The DUF5076 domain-containing protein from Geodermatophilaceae posed a problem of mixed chemistry. Its largely helical site set acidic side chains, which are costly to strip of water, near an exposed phenylalanine and proline, which offer nonpolar surface for burial. An antibody Fv had to accommodate both. All structures and outcomes described here were computed, and remain plausible but unverified predictions.

Target sequence: MASGEYKIKLSRDVGLVLFEWLVQHHEEDWAGVPFTHPGELGALALLTGALEKTMVESFDPRYNELLSAARDRLAPEIEPGQE

Starting design: VH: QVQLPESGPRLVKPSETLSLTCSVSGESVNTRRYSWTWIRQHPGKGLEWIGNIDYKGKTYYSPSLKTRLTISIDTSKNQFYLRLNSATAADTAVYYCARAFEAILPNGRHVITIYVWGQGTTVTVSS VL: DIVMTQSPLSLPVTPGEPASISCRSSQSLLLSDDIHALDWYLQKPGQSPQLLIYLYLLPFSGVPDRFSGSGSGTYFTLKISRVEAEDVGVYYCMQSFQEPPTFGQGTKVEIK

Here is the predicted structure of the unmutated complex.
Amino acid sequence: MASGEYKIKLSRDVGLVLFEWLVQHHEEDWAGVPFTHPGELGALALLTGALEKTMVESFDPRYNELLSAARDRLAPEIEPGQE
Amino acid sequence: QVQLPESGPRLVKPSETLSLTCSVSGESVNTRRYSWTWIRQHPGKGLEWIGNIDYKGKTYYSPSLKTRLTISIDTSKNQFYLRLNSATAADTAVYYCARAFEAILPNGRHVITIYVWGQGTTVTVSS
Amino acid sequence: DIVMTQSPLSLPVTPGEPASISCRSSQSLLLSDDIHALDWYLQKPGQSPQLLIYLYLLPFSGVPDRFSGSGSGTYFTLKISRVEAEDVGVYYCMQSFQEPPTFGQGTKVEIK
């Protein structure tokens, strides 16, 4: 499969929240992330780079406000302790 | 409603240490993507960047001041500090603390944008 | 260090008329396609500086539409389409392309 690529579409909110999580863990050298194989780390690093190339919000000084709003919109409606 | 009041002695004698505190309200000093900046403005002149400390505690200093300069952060007091040793009359200025944002650009490069400023405090170095 | 040179240094204006301030850098500020590491600040009399335009083109939150930035490479312009009395003060450009960040010497805008 010479063209073994997936194309996915992410909402702006999904991209923003995922990007921040990835960048934060990358900065911490993935400390505390339970990888089962180093290929997983490589995949996350490449995904981070792909998001970096497309994320215009990353240079907005209001980034943290945009991120907070995106997190709130995406947060699941799950009752604490109901499981 | 982030506020960044500067405080410290307004008069410093030559050869002594200029020490300033920036008290941060409205946000934590270790909030991701924020850098904490000192800028000064000499009498009747323009603006000069002094240095930054980022949310991970890494410092960046103006080359002309680097040998005399320390910037530090105290997360428990939510403050960051400027310490400039061996003061001279040339250090007389209005000193601003500021919050900067670390922007990540499409090519992965990082730049800072200084966008929240304190009110400034005047420091005079005189014998 | 990158030297930032502003012109003019003093700009008397008449309210309602356009104004333009230029800023020239000693080397290119181009970061990527159409993104330059050049910011504009206004310091109103007796106040701290405030951000107007960042990355040469982008207006900061709450900045009136009459302010716009343009330029490329080493030459940048801040335009005020219709000057108002509240626009008086000293305008600074700043480069963040490389450390240390450096400011232009300022352009004082005042009413004729």

Residues were numbered sequentially along each chain, and those labelled heavy or light belonged to the antibody. Initially, heavy Arg32 formed salt bridges with target Glu20 and Glu27, and heavy Arg33 with Glu20. CDR-H3 and the light chain around CDR-L2 covered target Phe59, Asp60 and Pro61. Each round modified the best design so far, termed the baseline.

## Round 1: heavy F101H

The heavy F101H change was predicted to be neutral for binding, and was not kept. In CDR-H3, Phe101 had rested against target Phe59, Asp60, Pro61 and Tyr63. The smaller, more polar histidine could not be placed reliably, so contacts offered no explanation.

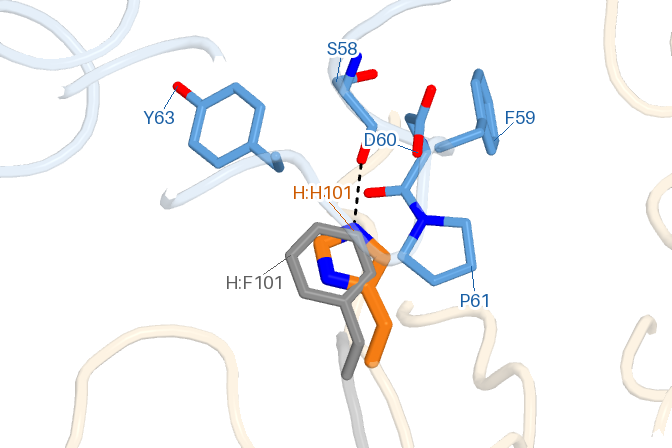
Heavy F101H is shown with the old side chain in gray, the new in orange, and target Ser58 to Pro61 and Tyr63 in blue. Here and below, any dashes link polar atoms that lie close in one sampled model; the text counts only contacts that most of the models share.

## Round 2: heavy P106L

As far as modelled binding went, heavy P106L was beneficial, and it entered the baseline. The CDR-H3 proline had only grazed target Glu52. Leucine packed against target His26, Thr48 and Glu52, and its backbone hydrogen-bonded to Glu52. Replacing proline frees a backbone NH, which probably helped alongside the added nonpolar surface. Elsewhere, heavy Ile104 gained contact with target Glu27, while heavy Tyr34 lost its hydrogen bond to target Asn64.

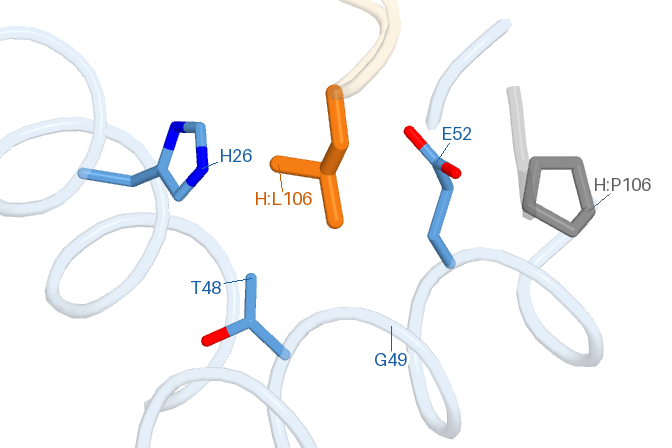
Heavy P106L is shown near target His26, Thr48, Gly49 and Glu52, with the old binder superposed on the new pose.

## Round 3: heavy I104R/light Y54A

With heavy I104R/light Y54A, recognition was expected to continue essentially unaltered, and the baseline stood. Ile104 in CDR-H3 had covered target Val23 and Glu27, whereas arginine merely brushed Glu52. In the light framework, alanine kept Tyr54's contact with target Pro61 but lost its packing and hydrogen bond with Asp60. The contacts did not explain why these losses were tolerated.

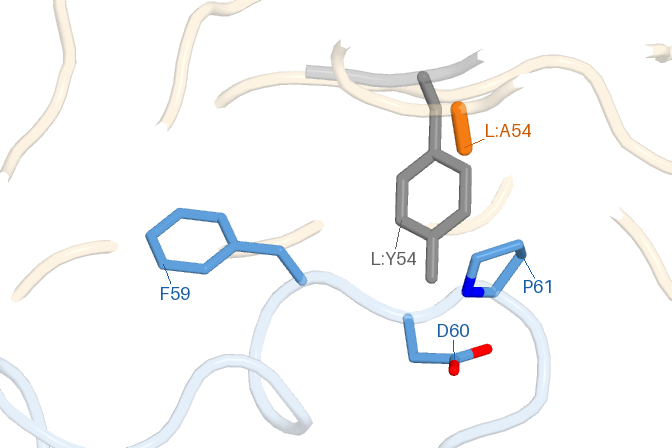
Light Y54A is shown beside target Phe59, Asp60 and Pro61.

## Round 4: heavy L106F/light Y54R

Against the baseline, heavy L106F/light Y54R gave weaker predicted binding and was discarded. Heavy Leu106 had engaged target His26, Thr48 and Glu52, and light Tyr54 target Asp60 and Pro61. Neither replacement could be positioned with confidence, so a poor fit of the rigid phenyl ring or the long, charged arginine remained conjecture.

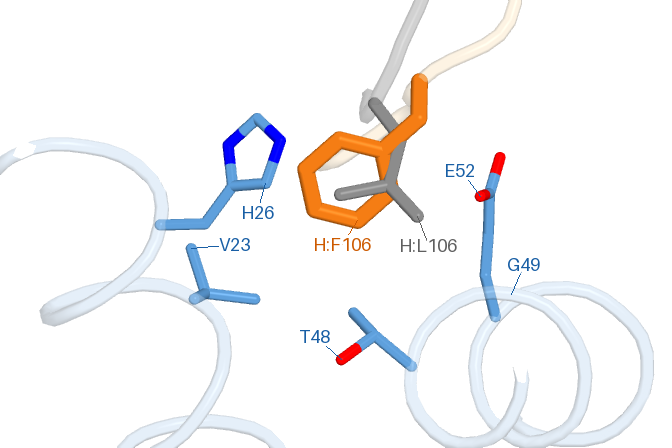
Heavy L106F is shown among target Val23, His26, Thr48, Gly49 and Glu52.

## Round 5: heavy F101H/light I35K

Engineered into the baseline, heavy F101H/light I35K greatly tightened computed binding, and both substitutions were retained. Heavy His101 kept most of the phenylalanine's packing and added hydrogen bonds to the backbone of target Ser58 and Asp60. In CDR-L1, Lys35 lay against target Phe59 as isoleucine had, but also bonded to the backbone of Glu52 and Lys53. Heavy Val111 joined the packing around Phe59.

Both replacements could donate hydrogen bonds while still covering nonpolar surface, a likely reason for the gain. F101H alone had been neutral on an earlier baseline, suggesting a role for the lysine or the combination, but I35K was never isolated.

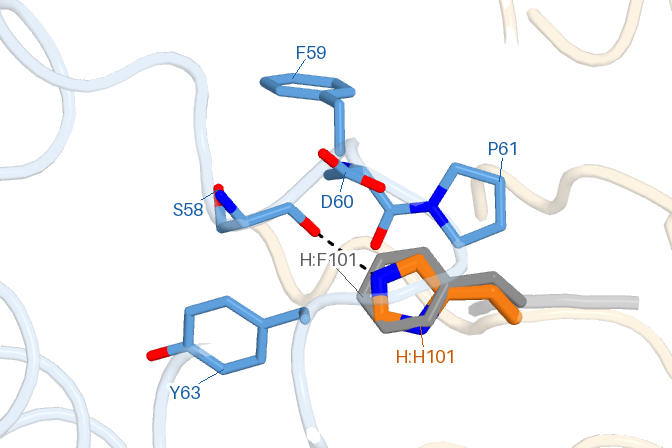
Heavy F101H is shown with target Ser58, Phe59, Asp60, Pro61 and Tyr63.

## Round 6: heavy L105P/light F60L

Given heavy L105P/light F60L, predicted binding dropped, and the pair was rejected. Leu105 in CDR-H3 had packed against target Phe59, but proline only skimmed Glu52. In CDR-L2, leucine preserved Phe60's contact with target Pro61. Despite new contacts from CDR-H1, heavy Tyr115 and light Lys35 lost hydrogen bonds to the backbone of target Pro61 and Glu52, respectively. Proline may have distorted CDR-H3, although removing the light-chain ring could also have mattered.

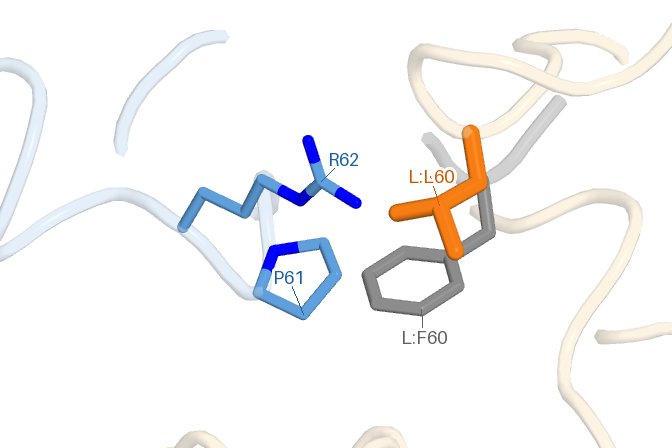
Light F60L is shown beside target Pro61 and Arg62.

## Round 7: light L57K/L58Y

The light L57K/L58Y change helped modelled binding and was carried forward. In CDR-L2, neither leucine nor lysine at position 57 touched the target consistently, and Tyr58 met target Val56 just as leucine had. Heavy Tyr115 lost its hydrogen bond to the backbone of target Pro61. The contacts therefore left the gain unexplained, though a broader aromatic face or added positive charge near an acidic target might have contributed.

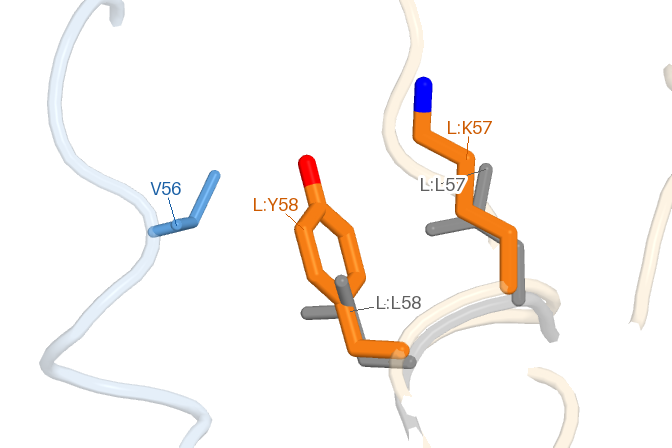
Light L57K/L58Y is shown with target Val56.

## Round 8: heavy Y55D/light E99L

For predicted binding, heavy Y55D/light E99L was detrimental and was set aside. Tyr55 in CDR-H2 had hydrogen-bonded to target Glu27. Aspartate made no lasting contact, and heavy Ile104 also withdrew from target Val23 and Glu27. Position 99 in CDR-L3 had no steady partner before or after. Exchanging a donor for a carboxylate near Glu27 was thus the likelier cause, though it was not tested alone.

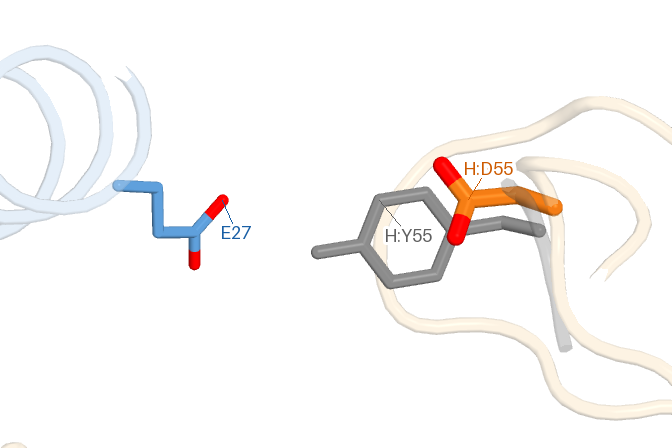
Heavy Y55D is shown with target Glu27.

## Round 9: heavy R33H

With heavy R33H, recognition was expected to remain about the same, and arginine was kept. In CDR-H1, the salt bridge to target Glu20 gave way to a hydrogen bond and packing, while contacts with target Tyr63 and Asn64 persisted. A polar ring apparently could stand in for the full charge.

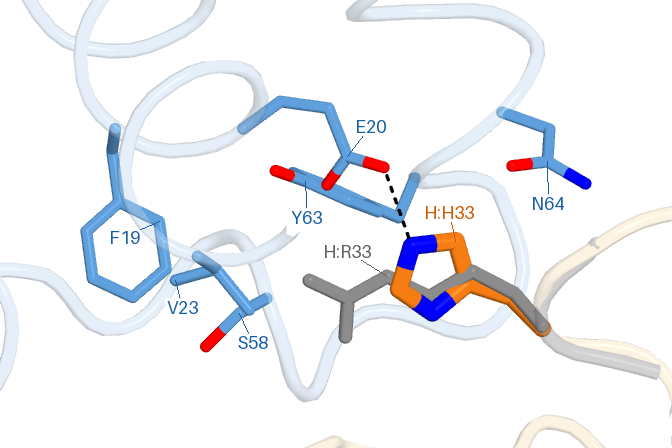
Heavy R33H is shown among target residues including Glu20, Tyr63 and Asn64.

## Round 10: heavy R32P/light D33T

Relative to the baseline, heavy R32P/light D33T was computed to bind more weakly and was dropped. In CDR-H1, proline retained Arg32's backbone hydrogen bond to target Asn64 but forfeited the salt bridges to Glu20 and Glu27 and the packing against Gln24. Heavy Tyr55 and Ile104 also lost Glu27, although heavy Tyr115 regained its bond to target Pro61. Light position 33, in CDR-L1, had no stable contact in either form, which pointed tentatively to the arginine's replacement.

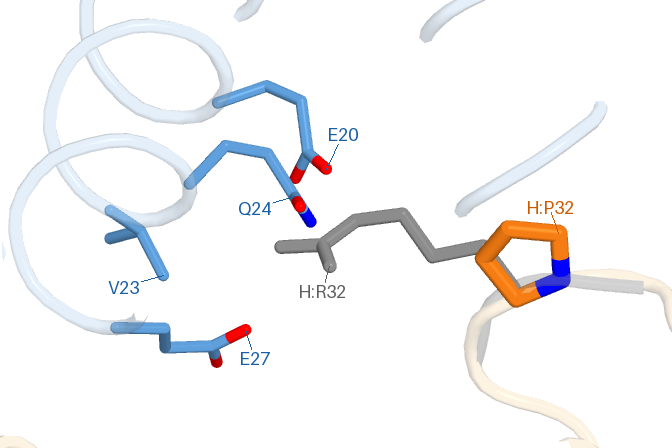
Heavy R32P is shown near target Glu20, Val23, Gln24 and Glu27.

## Round 11: heavy K56R/Y115M

Introduced into the baseline, heavy K56R/Y115M sharply loosened predicted binding and was not adopted. In CDR-H2, arginine failed to reproduce Lys56's salt bridge with target Glu27 despite having the same charge. In CDR-H3, methionine kept Tyr115's contact with target Pro61 and reached Arg62. Some packing appeared elsewhere, but light Lys35 lost its bond to the backbone of target Met55. The missing polar interactions or aromatic ring may have outweighed the gains.

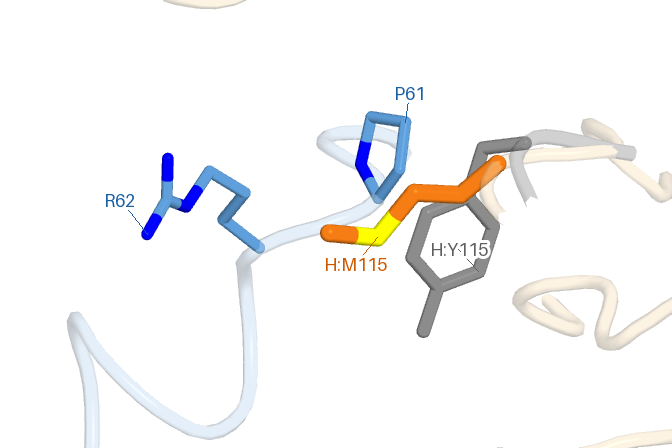
Heavy Y115M is shown beside target Pro61 and Arg62.

## Round 12: heavy A103F/light S61E

Given heavy A103F/light S61E, modelled binding fell, leaving the baseline unchanged. Ala103 in CDR-H3 had touched only target Phe59, while phenylalanine also reached Phe19, Glu52 and Ser58. In CDR-L2, glutamate turned Ser61's contact with target Arg62 into a salt bridge, but approached target Glu65. Heavy Tyr55 lost its hydrogen bond to target Glu27, and heavy His101 its bond to the Asp60 backbone. Crowding, charge repulsion or both could have been responsible.

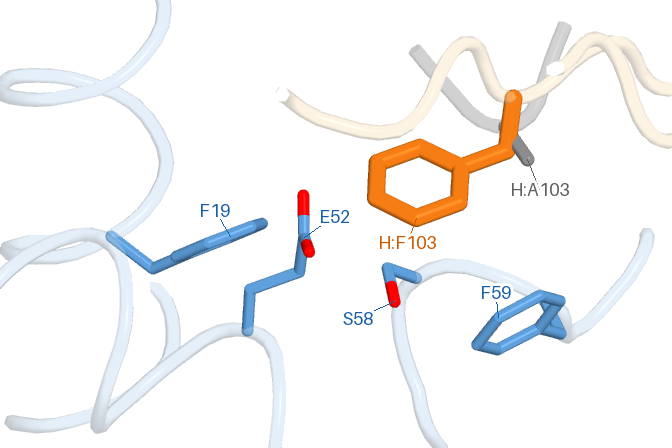
Heavy A103F is shown among target Phe19, Glu52, Ser58 and Phe59.

## Round 13: heavy I104N/light Y54K

With heavy I104N/light Y54K, recognition was predicted to deteriorate severely, and neither substitution was kept. Heavy Asn104 gave up isoleucine's packing against target Val23 and Glu27, scarcely reaching Glu52, and heavy Tyr55 lost its bond to Glu27. Light Lys54 replaced tyrosine's hydrogen bond to target Asp60 with a salt bridge but no longer covered Phe59. Because round 3 had tolerated changes at both positions, lost packing alone seemed insufficient. The cost of partly burying lysine may have added to it.

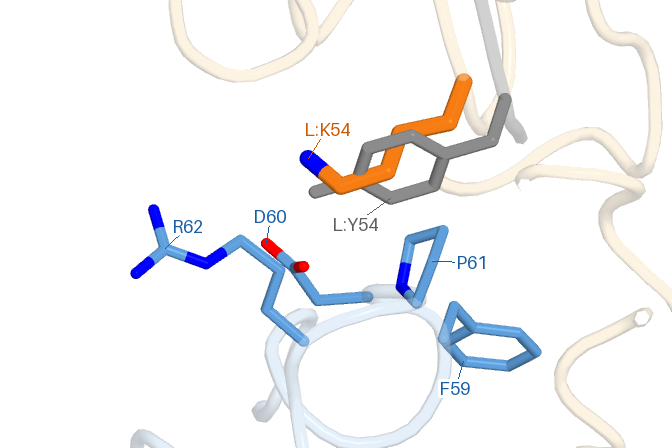
Light Y54K is shown with target Phe59, Asp60, Pro61 and Arg62.

## Round 14: light S32E

Compared with the baseline, light S32E was about equivalent in computed binding and was not retained. The CDR-L1 serine had no persistent contact, whereas glutamate lay near the like charge of target Glu52. Light Asp33 gained contact with target Lys53, and light Lys35 lost contact with target Val56. Solvent may have screened the repulsion.

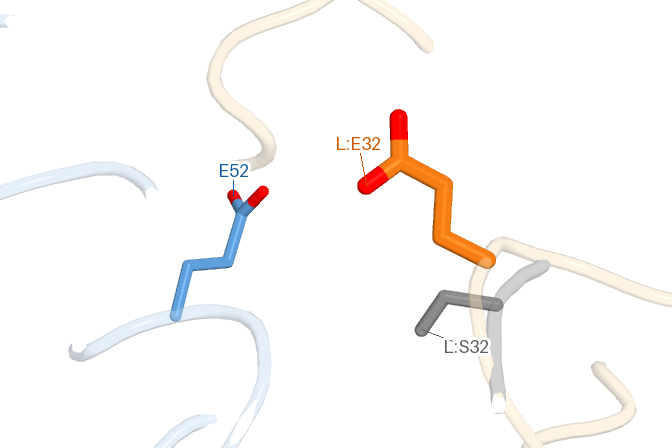
Light S32E is shown with target Glu52.

## Round 15: heavy Y34W/T113W

Built into the baseline, heavy Y34W/T113W greatly loosened predicted binding and was discarded. Tyr34 in CDR-H1 had made marginal contact with target Asn64, and Thr113 in CDR-H3 had rested on target Pro61. The placement of both tryptophans was uncertain, so excess bulk was only a possible explanation.

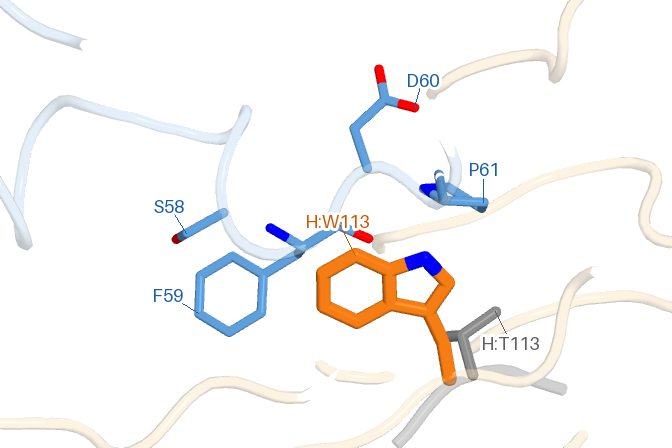
Heavy T113W is shown near target Ser58, Phe59, Asp60 and Pro61.

## The final design and the site's preferences

The best design, reached in round 7, combined heavy F101H/P106L with light I35K/L57K/L58Y. It was predicted to bind far better than the start, with moderate confidence in the modelled interface.

Final design: VH: QVQLPESGPRLVKPSETLSLTCSVSGESVNTRRYSWTWIRQHPGKGLEWIGNIDYKGKTYYSPSLKTRLTISIDTSKNQFYLRLNSATAADTAVYYCARAHEAILLNGRHVITIYVWGQGTTVTVSS VL: DIVMTQSPLSLPVTPGEPASISCRSSQSLLLSDDKHALDWYLQKPGQSPQLLIYLYKYPFSGVPDRFSGSGSGTYFTLKISRVEAEDVGVYYCMQSFQEPPTFGQGTKVEIK

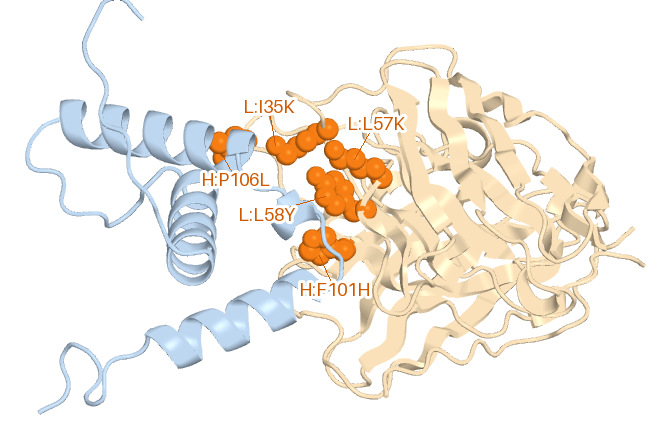
The final complex is shown with the target in pale blue, the binder in pale orange and the substituted side chains as orange spheres.

The predictions favored enclosing target Phe59 and Pro61 with nonpolar and aromatic groups, including heavy Ala103, Leu105 and Tyr115 and light Phe60. They rewarded heavy His101 and light Lys35 together, as side chains that both packed and donated hydrogen bonds to the target backbone. Leucine suited heavy position 106, against target His26, Thr48 and Glu52, and light Lys57 and Tyr58 were favored as a pair, with the ring on target Val56. Target Glu20 and Glu27 were met by cations and donors at heavy 32, 33, 55 and 56, with histidine acceptable at 33.

The predictions disfavored designs with proline at heavy 32 or 105, an acid at heavy 55 or light 61, a cation at light 54, or larger aromatic side chains at heavy 34, 103, 106 or 113, although each of these warnings came from paired substitutions. New contacts were generally a poor exchange for established polar bonds to target Glu27 and the target backbone.